Student: The target is a bacterial cyclic nucleotide-binding domain-containing protein: MPQPLSRVRSSATIILGNAGDRSLARHPELAVLAIEAIASWSNVESFMLNLFIQLMGGNDSMAASVYLALEAQSAKNAAIKTAAEIALKGREQELRVLYAILSIIKTNEKERNKLAHWTWGDSPDIPDALLLVNPRTVIHELDRSDIYVYRAPDFQTLIHANDRLCGYGLKFNFVLRDHVANRDDRLLAELSSEPEIQQRLAQQKQSGESDP

The starting design is a 94-residue minibinder: MSDDEIIDEAAKEVLRRMRRIALKVVEEVGFISGLFLYLLNRVYDRHQSLIEDARRNPDISPETFIRDLRKLEEDFREEAEREKLIELARRARR

Here is the predicted structure of the unmutated complex.
């Protein structure tokens, strides 16, 4: 997990923005990892599209066209959620697992959005790192607790998080596609045993959102 | 054992093996591409289509159906192996 600059080296010289001597160009190995982390999200997006198509059933081309017309990620999540509530009627445990997966998707999207939209920097005092800061928080004053230090493991953690999410997606795809007579209940149990999914399922019970 | 029972059992076994193949890719690689997920769902559609054709067309023998299912599985196995080798090569650079 990336740490705030104030905890890493509070007096570091900071270079923000990607103009002139560009921070990403000075760190080509980290820049490659940053791009891989952003790119790893595209497979999550492909999973979400495919999930919506399978939930809608019937005309794959029409379902895909409707889904891709949605601009906001929240609209895409809502469309999947609404389709699932119809398609999984009477299958409450599967629906709760889907809600958990959508919650994880939301978390991972926030991390990808930081890499895609925030301002990059670096510091000669921290040569193994890139800096990342929300440009909206520095409009008035640069606070070193709002600047985050990204090293190679921080990008790799994001890549691995999206890879795991796609693995959950594959298992859930089988849960959707298997007929009742051929269903392997072990796949749903395996998903339910994943720590990230268990955490989300526990949050649902506390909030009462999926209480049968 | 009736022809319908033979068809149903063969279809179940092929489906179980194809699921295992796909899950093995994720276990070995730690990743699955969106393109491979599309392929998997097309294979599922084909599997269902073969069952429906066999049930509706009396000219399709159980032996022909099983042969077509095994061909589908083998084609999927080849695609899954290709995906695995490509992703393992890419992962060496991460």

Where do they meet?

Tutor: Mainly, two binder helices and their connecting loop lie against the target's helical surface around Asn50, Leu170 and Phe174, and the loop bearing Arg177 and Asp178. All structures and binding changes here come from computer prediction, not measurement.

Student: The first step changes the binder's Lys12 to Leu, Arg19 to Val and Tyr38 to His. What happens?

Tutor: Predicted affinity decreases sharply, and the binder has no reliable placement. Arg19 originally rests on target Phe174 and pairs with Asp178, a salt bridge valine cannot make, but any of the three replacements could be responsible.

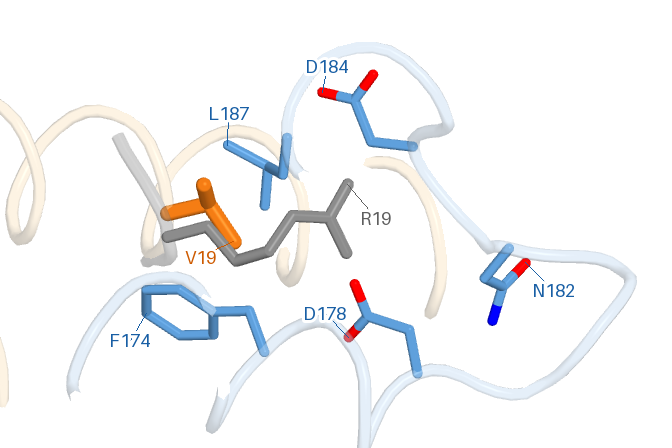
Arg19 to Val, overlaid on the earlier pose near target Phe174 and Asp178, with the old side chain gray, the new orange and target residues blue. Throughout, dashed lines are the polar contacts of just the one model drawn; the description keeps to bonds found in a majority of the models.

Student: What about Asn41 to Tyr?

Tutor: Predicted affinity is far lower, with no trustworthy pose. Asn41, in the second helix, hydrogen-bonds to target Asn50, Asn173 and Arg177. A large ring probably cannot reproduce that compact polar network.

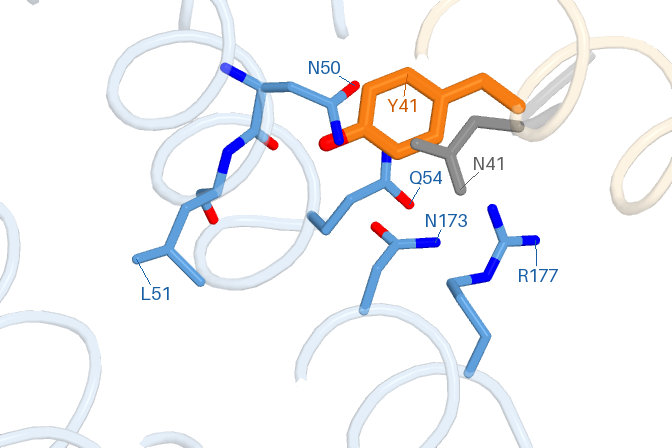
Asn41 to Tyr, overlaid on the earlier pose near target Asn50, Asn173 and Arg177.

Student: And Ile32 to Tyr, in the connecting loop?

Tutor: It is expected to reduce affinity. Tyrosine still touches target Cys166 and Leu170 and adds a hydrogen bond to the Cys166 backbone, but binder Arg42 loses its salt bridge to target Asp60. The added bulk may shift the binder.

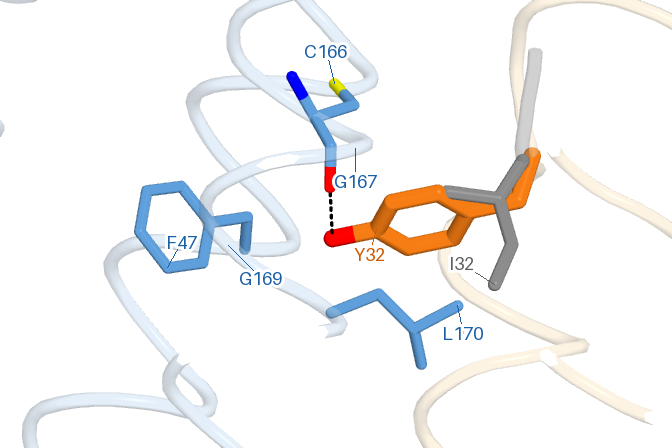
Ile32 to Tyr beside target Cys166 and Leu170.

Student: Ala22 to Lys, in the first helix?

Tutor: That is predicted to impair binding severely, leaving the pose uncertain. Alanine sits against target Phe174, where a long, charged side chain likely finds too little room.

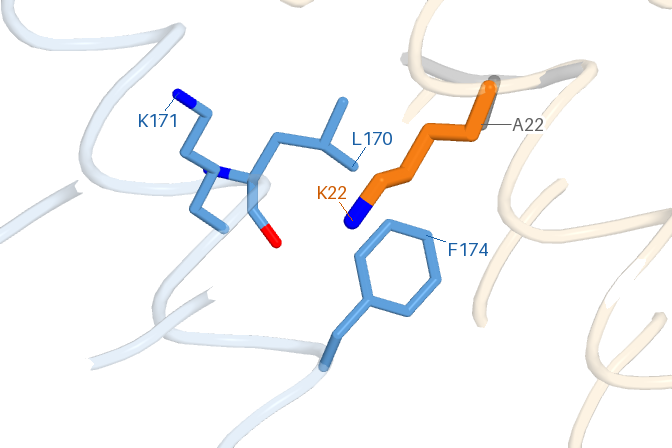
Ala22 to Lys, overlaid on the earlier pose near target Leu170, Lys171 and Phe174.

Student: How does Gly34 to Glu fare?

Tutor: Predicted affinity decreases steeply, and no convincing complex emerges. The glycine backbone hydrogen-bonds to target Asn43, an approach perhaps too close to admit glutamate.

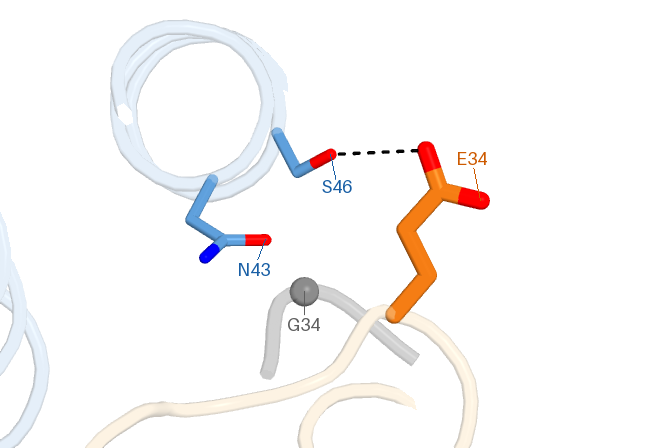
Gly34 to Glu beside target Asn43 and Ser46.

Student: Leu37 to Thr?

Tutor: Predicted affinity is much lower. Leucine nestles against target Phe47, Asn50 and Asn173, whereas threonine only grazes Asn50, and binder Arg42 again loses its salt bridge. Threonine seems too short and polar to fill the space.

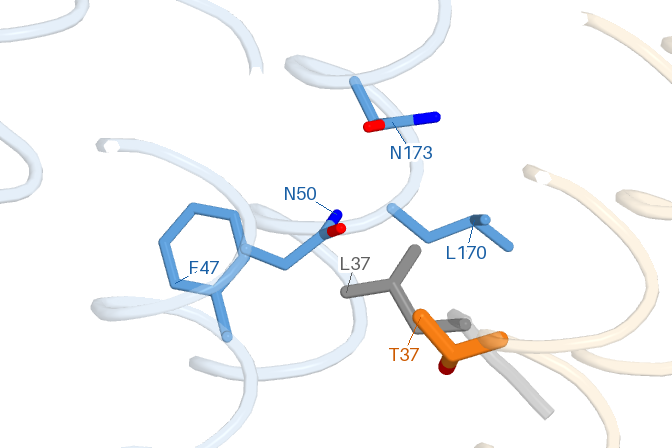
Leu37 to Thr among target Phe47, Asn50 and Asn173.

Student: What does Tyr44 to Ile do?

Tutor: Predicted affinity increases, making this the best design so far. Isoleucine keeps the contacts with target Phe174 and Arg177 but gives up the hydrogen bond to Asp178. Binder Arg19 switches from target Asp178 to Asp184, while binder Lys12 and Leu15 reach target Val180. A compact nonpolar side chain may let the first helix settle differently.

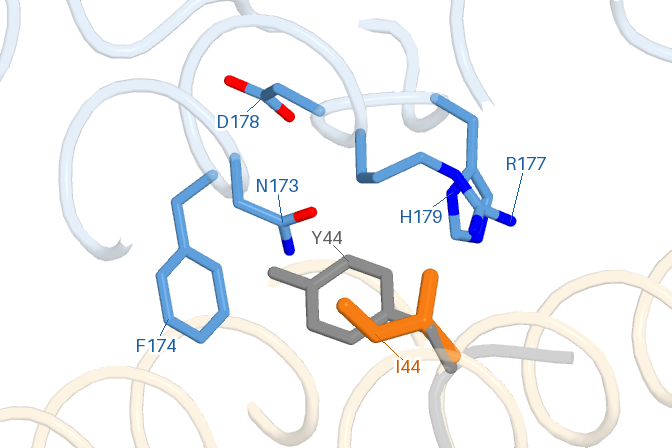
Tyr44 to Ile beside target Phe174, Arg177 and Asp178.

Student: With Ile44 in place, what about Gln48 to Glu?

Tutor: Predicted affinity is essentially unchanged, so Gln48 stays. Glutamate keeps touching target His179, adding a hydrogen bond to it and a salt bridge to Arg177. Possibly these merely offset the cost of shedding water.

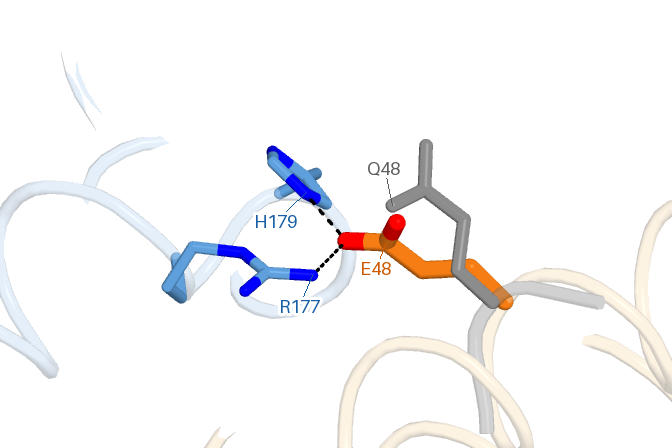
Gln48 to Glu beside target Arg177 and His179.

Student: And Gln48 to His?

Tutor: Again predicted affinity holds about level, and Gln48 remains. Histidine leans on target His179 as glutamine does, suggesting that this position accepts varied polar residues.

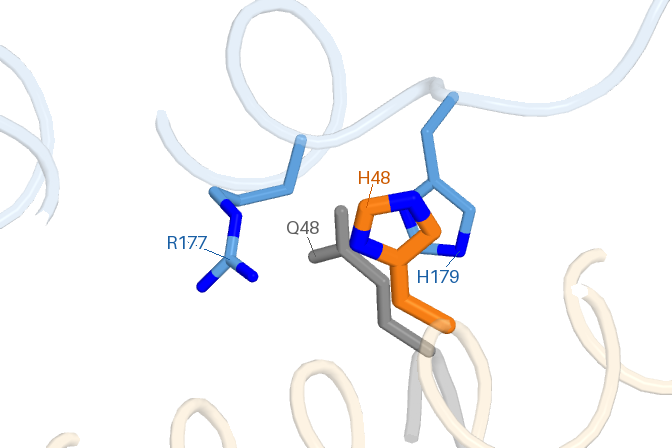
Gln48 to His beside target Arg177 and His179.

Student: Asn41 to His?

Tutor: It is expected to reduce affinity greatly, and the pose becomes unreliable. Histidine can hydrogen-bond, but its ring presumably lacks the geometry to link target Asn50, Asn173 and Arg177.

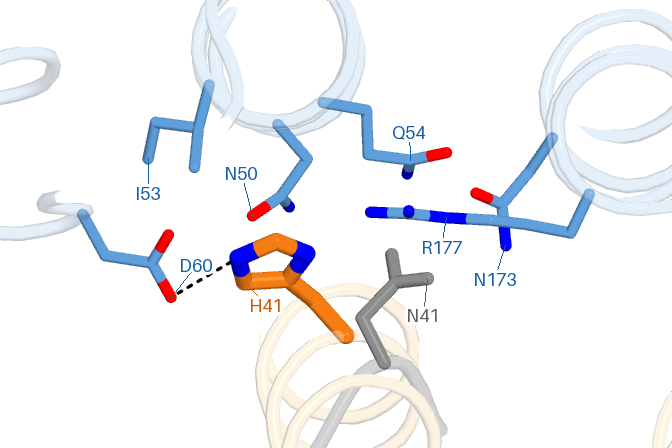
Asn41 to His among target Asn50, Asn173 and Arg177.

Student: Ile44 to Gln?

Tutor: Predicted affinity decreases substantially. Glutamine still touches target Phe174 and Arg177, but the first helix loses its links to target Val180 and Asp184. With tyrosine also trailing isoleucine, this spot appears to prefer a compact, purely nonpolar side chain.

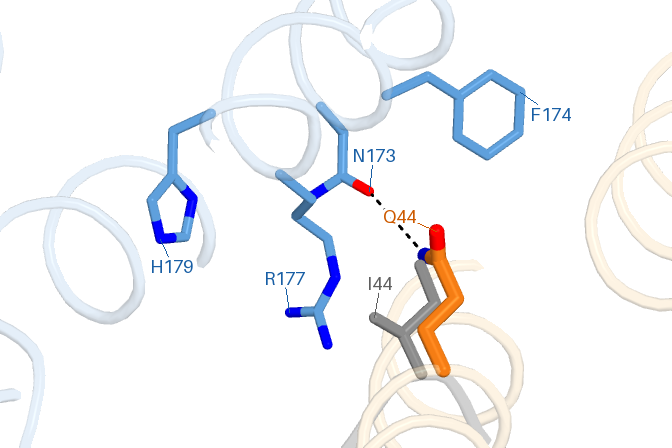
Ile44 to Gln beside target Phe174 and Arg177.

Student: Now Ala22 to Lys, Tyr38 to Trp and Ile51 to Met together?

Tutor: The combination is predicted to impair binding badly, with no dependable pose. Tyr38 and Ile51 have little contact to lose, whereas Ala22 lies against target Leu170 and Phe174. Lys22 was damaging alone earlier, so it may suffice to explain this.

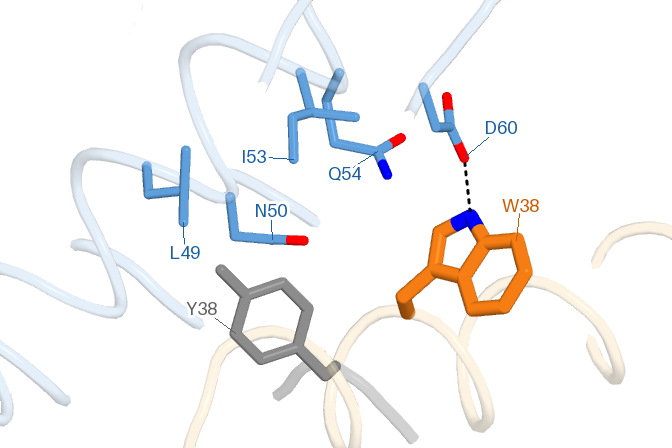
Tyr38 to Trp near target Asn50, Ile53 and Gln54.

Student: Asn41 to Leu, Ile44 to Tyr and Gln48 to Thr?

Tutor: Predicted affinity is far lower, and the binder's placement is unresolved. Leucine cannot make Asn41's side-chain hydrogen bonds, and Tyr44 undoes an earlier gain. Both plausibly contribute, while Thr48's effect cannot be separated.

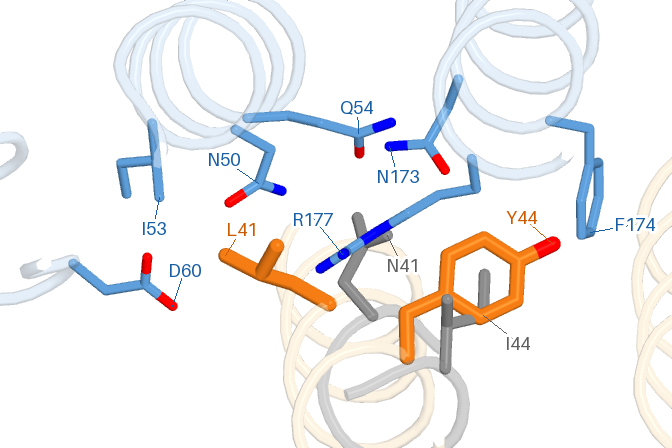
Asn41 to Leu and Ile44 to Tyr near target Asn50, Asn173, Phe174 and Arg177.

Student: Arg19 to Lys, Leu23 to Phe and His47 to Lys?

Tutor: Predicted affinity hardly moves, so none is adopted. Lys19 pairs with target Asp178 and Asp184, and Phe23 extends leucine's contacts to target Phe174 and Leu187. However, Lys47 loses histidine's hydrogen bond to target His179, so gains and losses may cancel.

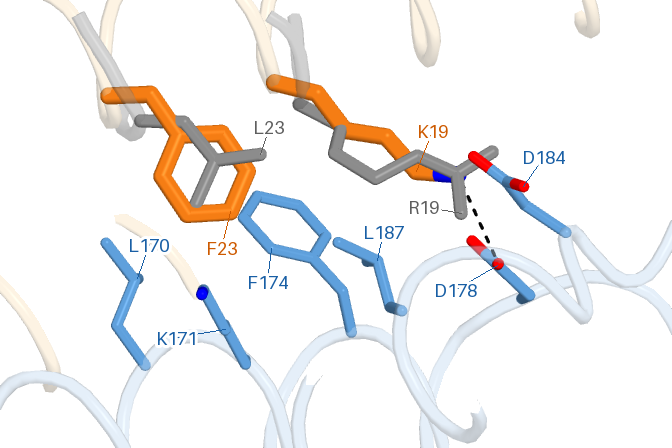
Arg19 to Lys and Leu23 to Phe near target Phe174, Asp178, Asp184 and Leu187.

Student: Phe31 to Tyr, Ile44 to Tyr and His47 to Lys?

Tutor: Together they are expected to reduce affinity considerably. Tyr31 keeps the contact with target Asp163, but Tyr44 trades target Phe174 for a hydrogen bond to Asp178, and Lys47 lets go of target His179. Tyr44 is a likely contributor, though it is not isolated here.

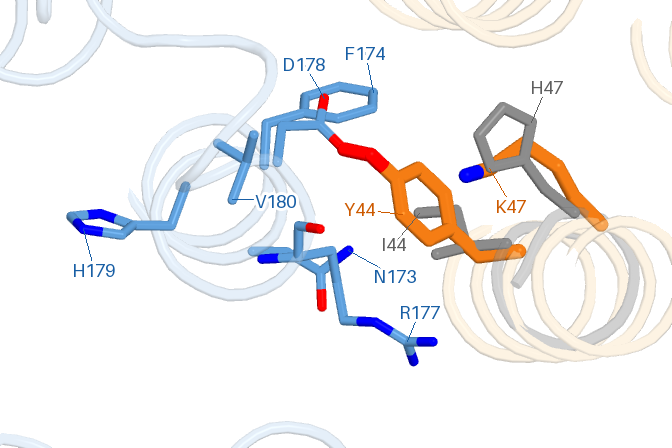
Ile44 to Tyr and His47 to Lys near target Phe174, Asp178 and His179.

Student: What about Leu40 to Ile?

Tutor: It is predicted to improve binding and becomes the best design so far. Both isomers touch target Phe174, so that contact does not explain the gain. Binder Arg19 exchanges its salt bridge to target Asp184 for hydrogen bonds to the backbone of target Phe174 and Arg177, hinting at a subtle repositioning.

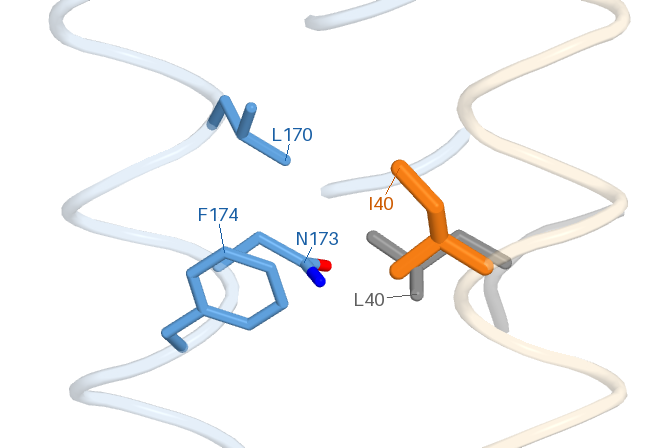
Leu40 to Ile beside target Leu170, Asn173 and Phe174.

Student: Keeping Ile40 and Ile44, what does Ala11 to Phe do?

Tutor: Predicted affinity decreases markedly. Alanine just brushes target Val180, and phenylalanine finds no lasting partner. Binder Arg19 loses both hydrogen bonds to the target backbone, so the ring may nudge the first helix aside.

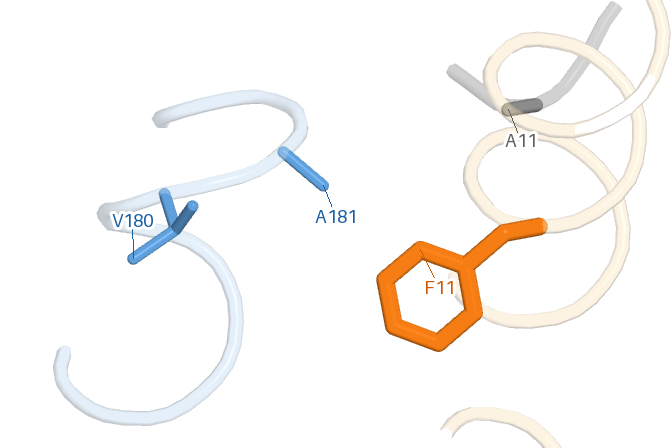
Ala11 to Phe near target Val180 and Ala181.

Student: Lys12 to Arg, Leu23 to Phe and Val26 to Leu?

Tutor: Predicted affinity is higher, and all three are kept. Arg12 lies against target Val180 and Asn182, Phe23 adds contact with target Leu187, and Leu26 reaches target Gly167 as well as Leu170. Larger side chains probably cover this surface more fully, but none can be credited alone.

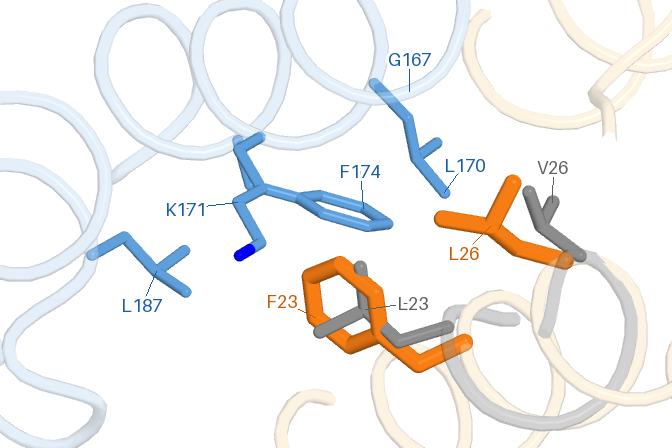
Leu23 to Phe and Val26 to Leu near target Gly167, Leu170, Phe174 and Leu187.

Student: Which design is best overall?

Tutor: That last one, combining Arg12, Phe23, Leu26, Ile40 and Ile44. Its interface is modelled with confidence, and its predicted affinity is far higher than at the start.

Its sequence is: MSDDEIIDEAAREVLRRMRRIAFKVLEEVGFISGLFLYLINRVIDRHQSLIEDARRNPDISPETFIRDLRKLEEDFREEAEREKLIELARRARR

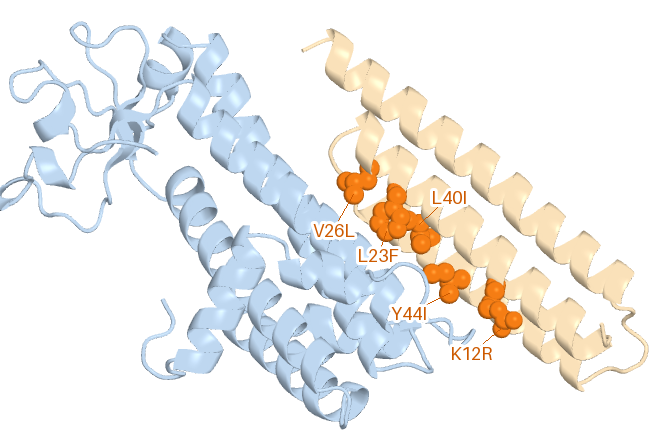
The final complex, with the target pale blue, the binder pale orange and side chains that differ from the start as orange spheres.

Student: So what does this target want from a binder?

Tutor: The predictions favor close nonpolar packing around target Leu170 and Phe174: a small Ala22, isoleucine at binder positions 32, 40 and 44, and Phe23 and Leu26, which gained as a group with Arg12. Binder Leu37 fills the space beside target Phe47.

They also favor precise polar contacts: binder Asn41 linking target Asn50, Asn173 and Arg177, and the Gly34 backbone meeting target Asn43. A positive residue at binder position 19 appears to suit target Asp178 and Asp184, while position 48 is tolerant.

They disfavor large charged side chains at binder positions 22 and 34, aromatic rings at 11, 32, 41 and 44, and polar substitutes for Leu37 or Ile44. An extra hydrogen bond or salt bridge alone does not ensure higher predicted affinity.